Side-chain swaps in a nanobody against a Single Cache domain-containing protein

The target is a Single Cache domain-containing protein with this sequence: MKRFALIFLALLSSMIFPNAYADNPSDAIDMVEKGLAYVKKNSIEALIKEVNNKNPEFVKGEIYLVVRSIDGTTMAHPVNPKLIGKNMIVLPDADGKLFRKEIVEGAKSKGKGWVDYRYNNPVTKQLENKSTYYVRSGDYTLEAGIYKGN

The starting nanobody, numbered sequentially along its chain, is: DVQLVESGGGLVQPGGSLRLSCAASGRSLSNLMVGWFRQAPGKEREFIGAILWRTGKTYYALSEKGRFTISRDNSKNTLYLQMNSLRPEDTAVYYCAASDDPGIFFPDAIDYWGQGTLVTVSS

Predicted starting complex, target first:
């Protein structure tokens, strides 16, 4: 009953139960595109400042924009400012995946893509499956992720 | 909570080797990242490397050049740091550390610290 009710809750979210278990992939795409549009109108430096000041255009609940240099250094992170200035490409997710290294390598080789990994959800405070969309912008990546539930 | 106790520090000659141990107790390590930092006098704690306990995979700082090897003995809940070709600049207090979040393994995000063990490379 509980397991079946949770599954039906997720499957019926368009009817009665809200979809609290997965974000729409377009949410990540829209966040990154908003960042790219901001860079085109202003600059990457201005975007970094706005994201780090938690401009609500770039932080909407569990959907938020991250800016990373192409060498892997975190330039902007609105949820955890302790990460700013850190290069964490050698650090894995809970399953051993070097997801930041994959983002940087994908940005260099393909310019954009998705990466799946496990990460803390700042809203639920739980380790969840996350899919992050990244797009290269000059010497940086703009990144936003969706949480796919457990 | 996790308690971490380092041992094996001491005085060693340049070019020598030393193995540090970190005995862990209190709870299962299976969901933790466990690793090593060091702090030279007047400097901030520097990440050396870590092991994701569940998988046994090791991850080293970008600056690490292969002189140090991290390993574990799961049956003893013990983490090791094998240090080879030691140099005077390796003189530091060496700390064992553990975190519930392997993706943020740096000093101000660490959940559990040992008390440290001093390594002096003679010069």

All structures and binding effects described here are computed predictions, and none is an experimental measurement.

The first candidate carries Y59F, in the binder's CDR2 loop. In simulations of the complex, it binds less favorably than the starting design, which remains the running best. Tyr59 rests against the target's Pro92, Gly96 and Leu98 and hydrogen-bonds to the Gly96 backbone. Phenylalanine keeps the packing but has no hydroxyl to make the bond. The binder's Lys57 picks up a bond to the same backbone, apparently without making up the difference.

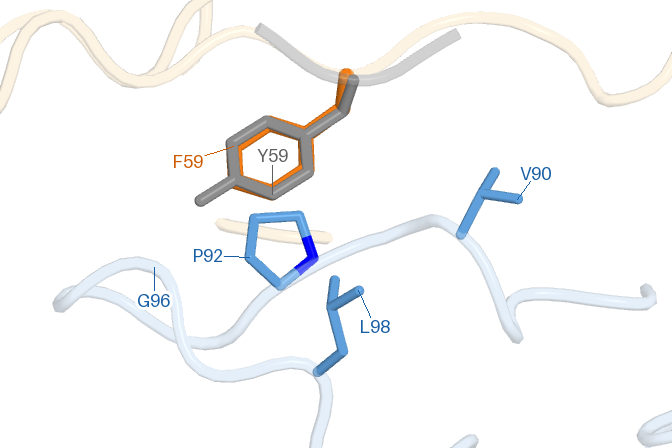
The Y59F swap, with the old side chain in gray, the new one in orange, and target residues Val90, Pro92, Gly96 and Leu98 in blue. The close-ups each come from a single predicted structure, whose polar contacts are dashed; the text goes by what most predictions agree on, which may be fewer bonds.

I104E, in CDR3, is predicted to be highly beneficial for binding relative to the running best. Ile104 touches only the target's Leu83. Glutamate keeps that contact, lies against the target's Tyr119, and forms hydrogen bonds with both Tyr119 and Asn80. The likely explanation is that its methylene groups still supply some nonpolar surface, while its carboxylate reaches polar partners that isoleucine cannot use. This candidate becomes the running best.

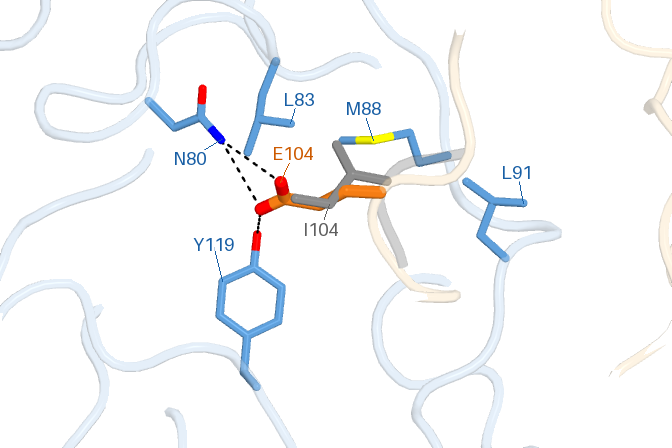
The I104E swap among target residues Asn80, Leu83, Met88, Leu91 and Tyr119.

Binding is next computed for P102Y, also in CDR3, and the swap hurts it. In the running best, Pro102 sits against the target's Pro92, Asp93 and Ala94. Tyrosine keeps Asp93 and Ala94 but loses Pro92, while the binder's Tyr59 gains packing against the target's Gly96. Proline's compact ring may fit this target loop better, or its rigidity may help shape CDR3. Pro102 stays.

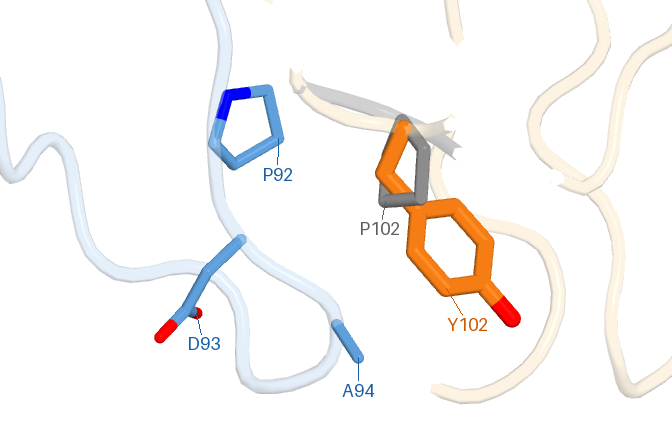
The P102Y swap beside target residues Pro92, Asp93 and Ala94.

According to the prediction, E104L makes the binder much worse at holding the target. Leucine still meets the target's Leu83, but the hydrogen bonds to Asn80 and Tyr119 disappear, along with the packing against Tyr119. The binder's Asp108 also stops packing against the target's Lys82. Leucine thus behaves much like the original isoleucine, which suggests that a hydrocarbon side chain satisfies only part of this site. Glu104 is kept.

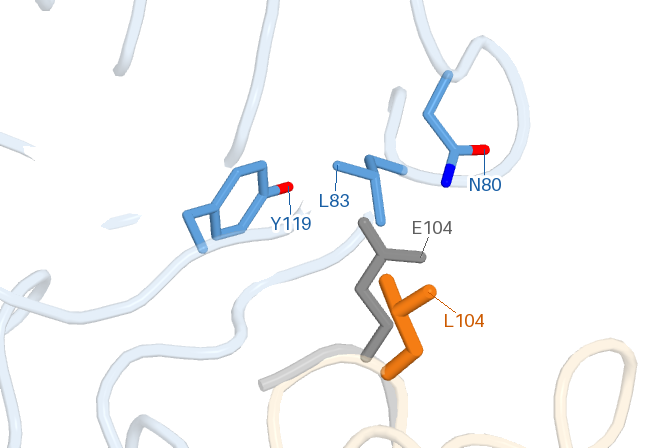
The E104L swap with target residues Asn80, Leu83 and Tyr119.

In the modelled complex, the CDR2 candidate R54K binds about as favorably as the running best. Arg54 forms a salt bridge with the target's Asp95 and a hydrogen bond to the backbone of its Ala94. Lysine keeps the salt bridge and gives up the backbone bond, so the positive charge seems to be the more important feature. With no clear gain, Arg54 stays.

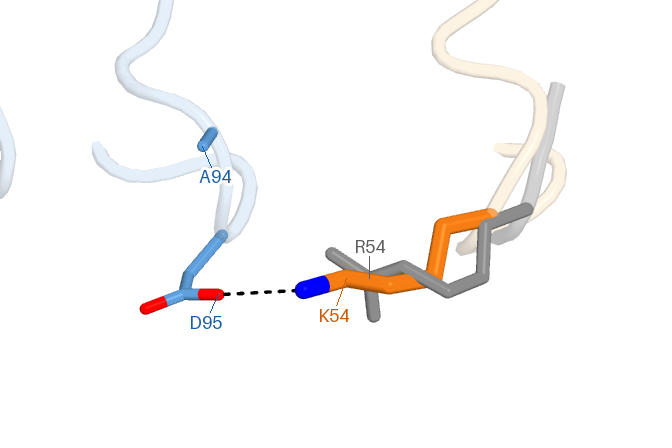
The R54K swap next to target residues Ala94 and Asp95.

F106I, in CDR3, is expected to benefit binding relative to the running best. Phe106 lies across the target's Lys82, Leu83, Lys86 and Met88, and isoleucine keeps all of these except Lys86. Leucine, methionine and the hydrocarbon stems of lysines offer a surface that suits either nonpolar residue. The smaller side chain may settle there more easily, but the contacts alone do not explain the gain. Ile106 joins Glu104 in the running best.

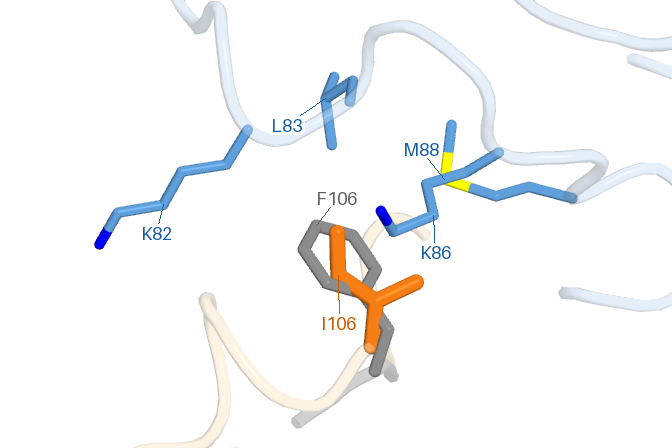
The F106I swap with target residues Lys82, Leu83, Lys86 and Met88.

The next candidate is Y59W, which sharply reduces predicted binding. In the running best, Tyr59 contacts the target's Pro92 and Leu98 and bonds to the Gly96 backbone. Tryptophan touches Pro92 and Gly96 but loses both Leu98 and the hydrogen bond. Its ring nitrogen can donate such a bond in principle, but the larger ring probably holds that donor in an unsuitable place. The swap is dropped.

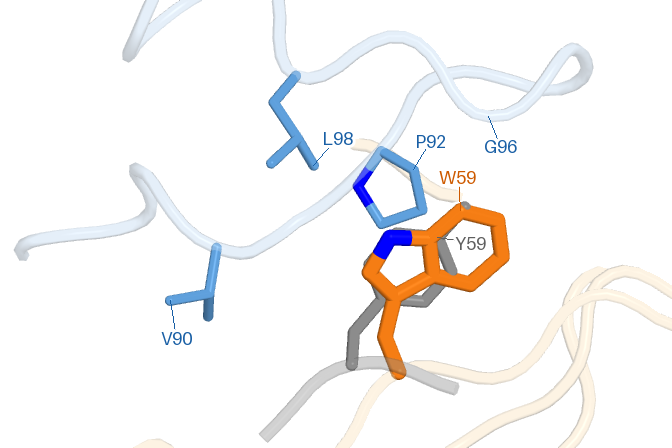
The Y59W swap among target residues Val90, Pro92, Gly96 and Leu98.

By the prediction, Y59R leaves the binder far less able to hold the target. No reliable bound arrangement emerges, so no contacts can be assigned to the arginine. A flexible, charged chain is plausibly a poor substitute for a ring that rests on the target's Pro92 and Leu98 while presenting a hydroxyl to Gly96. Tyr59 is retained.

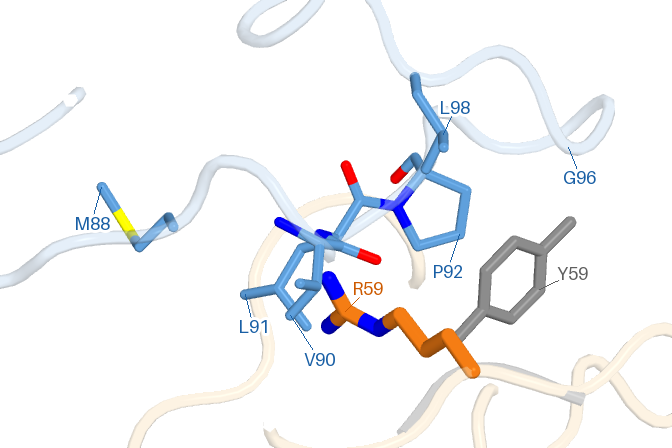
The Y59R variant laid onto the earlier design's pose, with target residues Met88, Val90, Leu91, Pro92, Gly96 and Leu98.

In simulations with the target, the CDR3 candidate F105D binds far less favorably than the running best. Phe105 makes a hydrophobic contact with the target's Leu91, whereas the aspartate variant cannot be placed on the target with confidence. Aspartate removes the ring and would bring a charge, which is costly to strip of water, up to a nonpolar side chain. Either could account for the loss, and Phe105 stays.

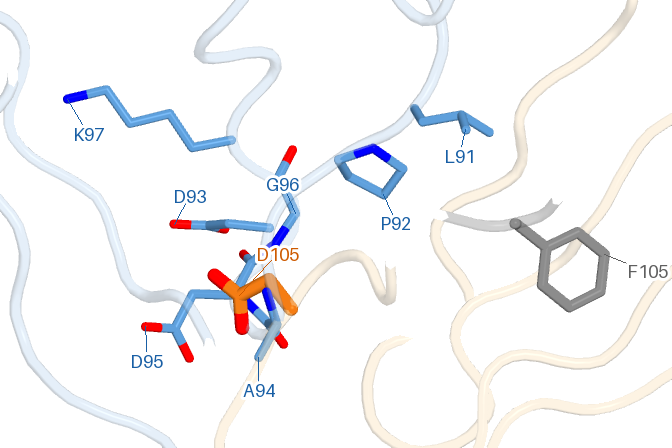
The F105D variant laid onto the earlier design's pose, with target residues Leu91 through Lys97.

E104F is predicted to be detrimental to binding relative to the running best. Like glutamate, phenylalanine lies against the target's Leu83 and Tyr119, but it cannot hydrogen-bond to Asn80 or Tyr119. Because the packing partners are preserved, this comparison points to the polar bonds as part of glutamate's advantage. Keeping the Tyr119 contact may be why phenylalanine costs less than leucine does. Glu104 remains.

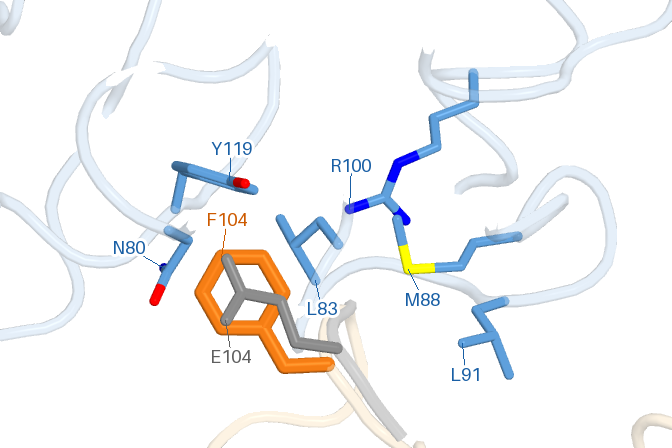
The E104F swap among target residues Asn80, Leu83, Met88, Leu91, Arg100 and Tyr119.

Binding is then computed for G103S, in CDR3, and the swap helps it. Gly103 uses its backbone to hydrogen-bond with the target's Arg100 and with the backbone of its Pro92. Serine preserves these bonds and adds packing against the target's Phe99 and Tyr119, apparently filling space that glycine leaves empty. That seems to outweigh the losses nearby: the binder's Glu104 no longer packs against Tyr119, and its Asp108 loses a backbone bond to the target's Lys82. Ser103 is carried forward with Glu104 and Ile106.

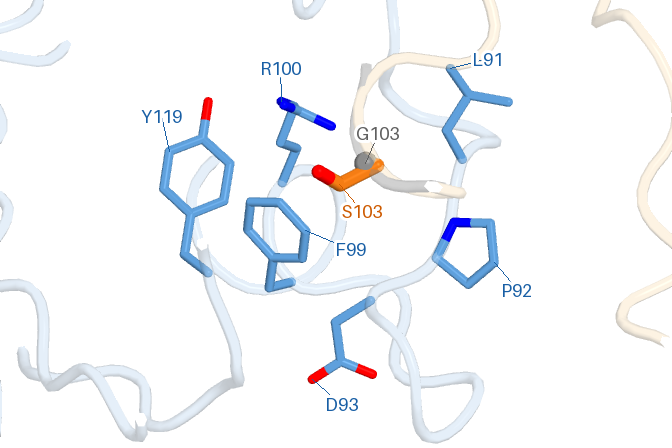
The G103S swap with target residues Leu91, Pro92, Asp93, Phe99, Arg100 and Tyr119.

Y59R, now made in the design containing Ser103, is predicted to make the binder much worse at holding the target. Tyr59 has the same target partners as before, Pro92, Leu98 and the Gly96 backbone, and the arginine variant again yields no dependable complex. The gain in CDR3 does not appear to relax the requirement in CDR2, and the running best is unchanged.

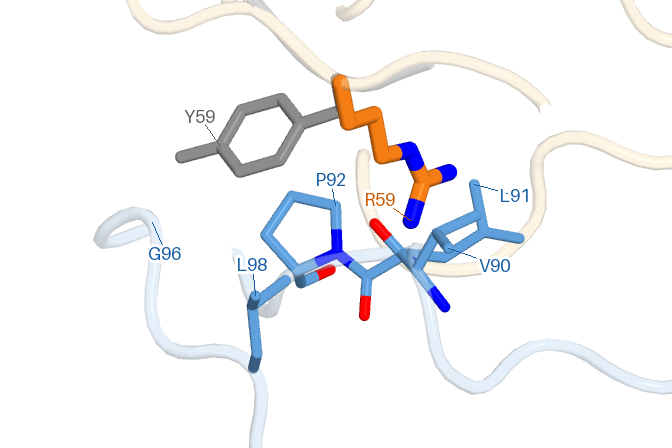
The Y59R variant laid onto the earlier design's pose, with target residues Val90, Leu91, Pro92, Gly96 and Leu98.

When the complex is modelled with F105Y, it binds far less favorably than the running best. Tyrosine only adds a hydroxyl to the ring that meets the target's Leu91, yet the binder's position becomes uncertain, leaving no trustworthy contacts to explain the result. Taken with the aspartate candidate, this suggests that the site tolerates polar groups poorly, although the extra length could also matter. Phe105 is kept.

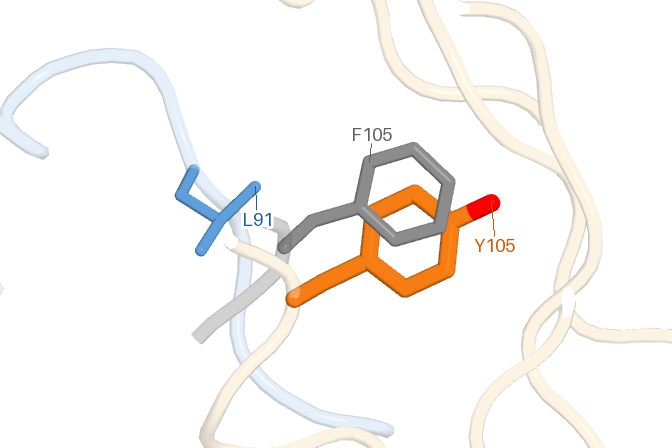
The F105Y swap beside target residue Leu91.

R54F is expected to be strongly detrimental to binding relative to the running best. Phenylalanine can reproduce neither arginine's salt bridge to the target's Asp95 nor its bond to the Ala94 backbone, and no convincing binding mode is found. Since lysine is tolerated here and a neutral ring is not, a positive charge facing Asp95 is the likely requirement. The swap is set aside.

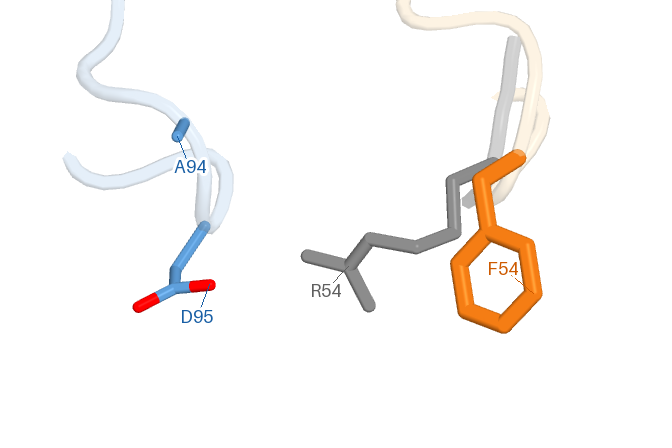
The R54F variant laid onto the earlier design's pose, with target residues Ala94 and Asp95.

Next comes D101H, in CDR3, which neither clearly helps nor hurts computed binding. Asp101 hydrogen-bonds to the target's Asn120 in the running best, and histidine does the same. An asparagine amide can both donate and accept hydrogen bonds, which may be why it accommodates partners so different in shape and charge. Asp101 stays.

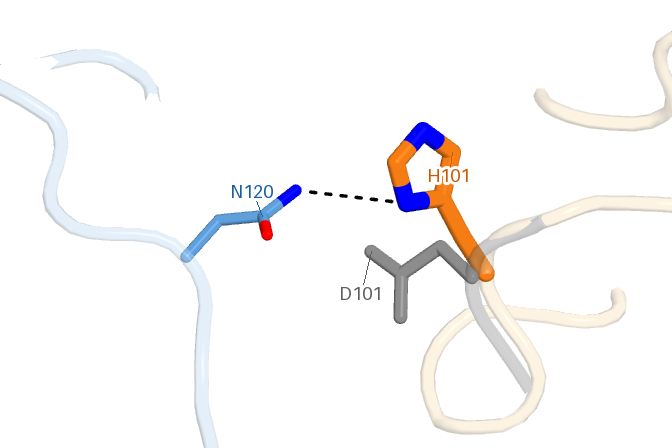
The D101H swap beside target residue Asn120.

According to the prediction, L52S, in CDR2, makes the binder far worse at holding the target. In the running best, Leu52 only grazes the target loop from Asp93 to Gly96, yet the serine variant cannot be positioned reliably. Such light contacts do not explain so large a loss. Leucine may support the shape of CDR2 or shelter nearby polar bonds from water, and it is retained.

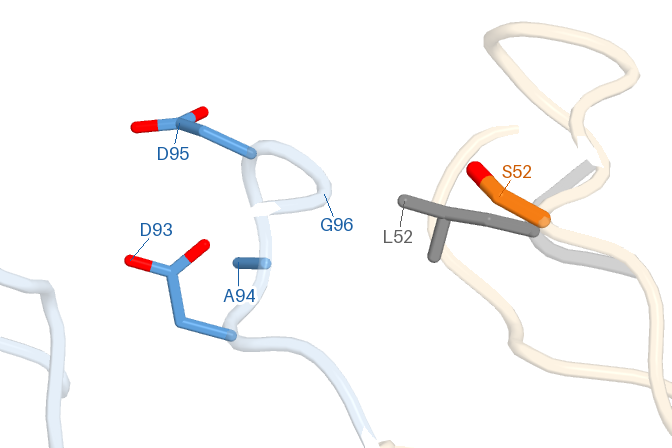
The L52S variant laid onto the earlier design's pose, with target residues Asp93, Ala94, Asp95 and Gly96.

The best design overall combines G103S, I104E and F106I, and is predicted to bind far better than the start, with a confidently modelled interface. Its sequence is: DVQLVESGGGLVQPGGSLRLSCAASGRSLSNLMVGWFRQAPGKEREFIGAILWRTGKTYYALSEKGRFTISRDNSKNTLYLQMNSLRPEDTAVYYCAASDDPSEFIPDAIDYWGQGTLVTVSS

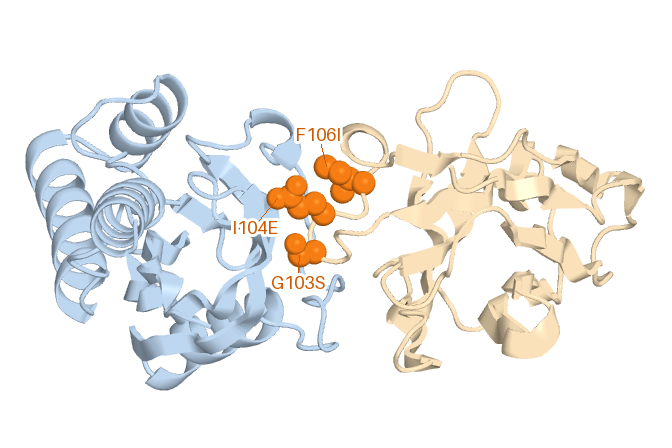
The whole final complex, with the target in pale blue, the binder in pale orange, and the side chains that differ from the start as orange spheres.

Against this target, the predictions favor a binder that covers the loop around Leu91 and Pro92 with nonpolar side chains and supplies partners for the polar groups nearby. In CDR3, that means serine at 103 against the target's Phe99 and Tyr119, glutamate at 104 to bond with Asn80 and Tyr119, and phenylalanine at 105 on Leu91. Proline is preferred to tyrosine at 102, and isoleucine to phenylalanine at 106, while 101 accepts either aspartate or histidine.

In CDR2, the predictions favor leucine at 52, a positive side chain at 54 facing the target's Asp95, and tyrosine at 59 for both its ring and its hydroxyl. The binder's Met33 in CDR1 and its framework residues Phe47 and Leu62 add nonpolar contacts, though no candidate tests them. The swaps to avoid, on these predictions, are those that put a polar group at 105, make 104 purely hydrophobic, shrink 52 to serine, trade the charge at 54 for a neutral ring, or replace Tyr59, even with another aromatic residue.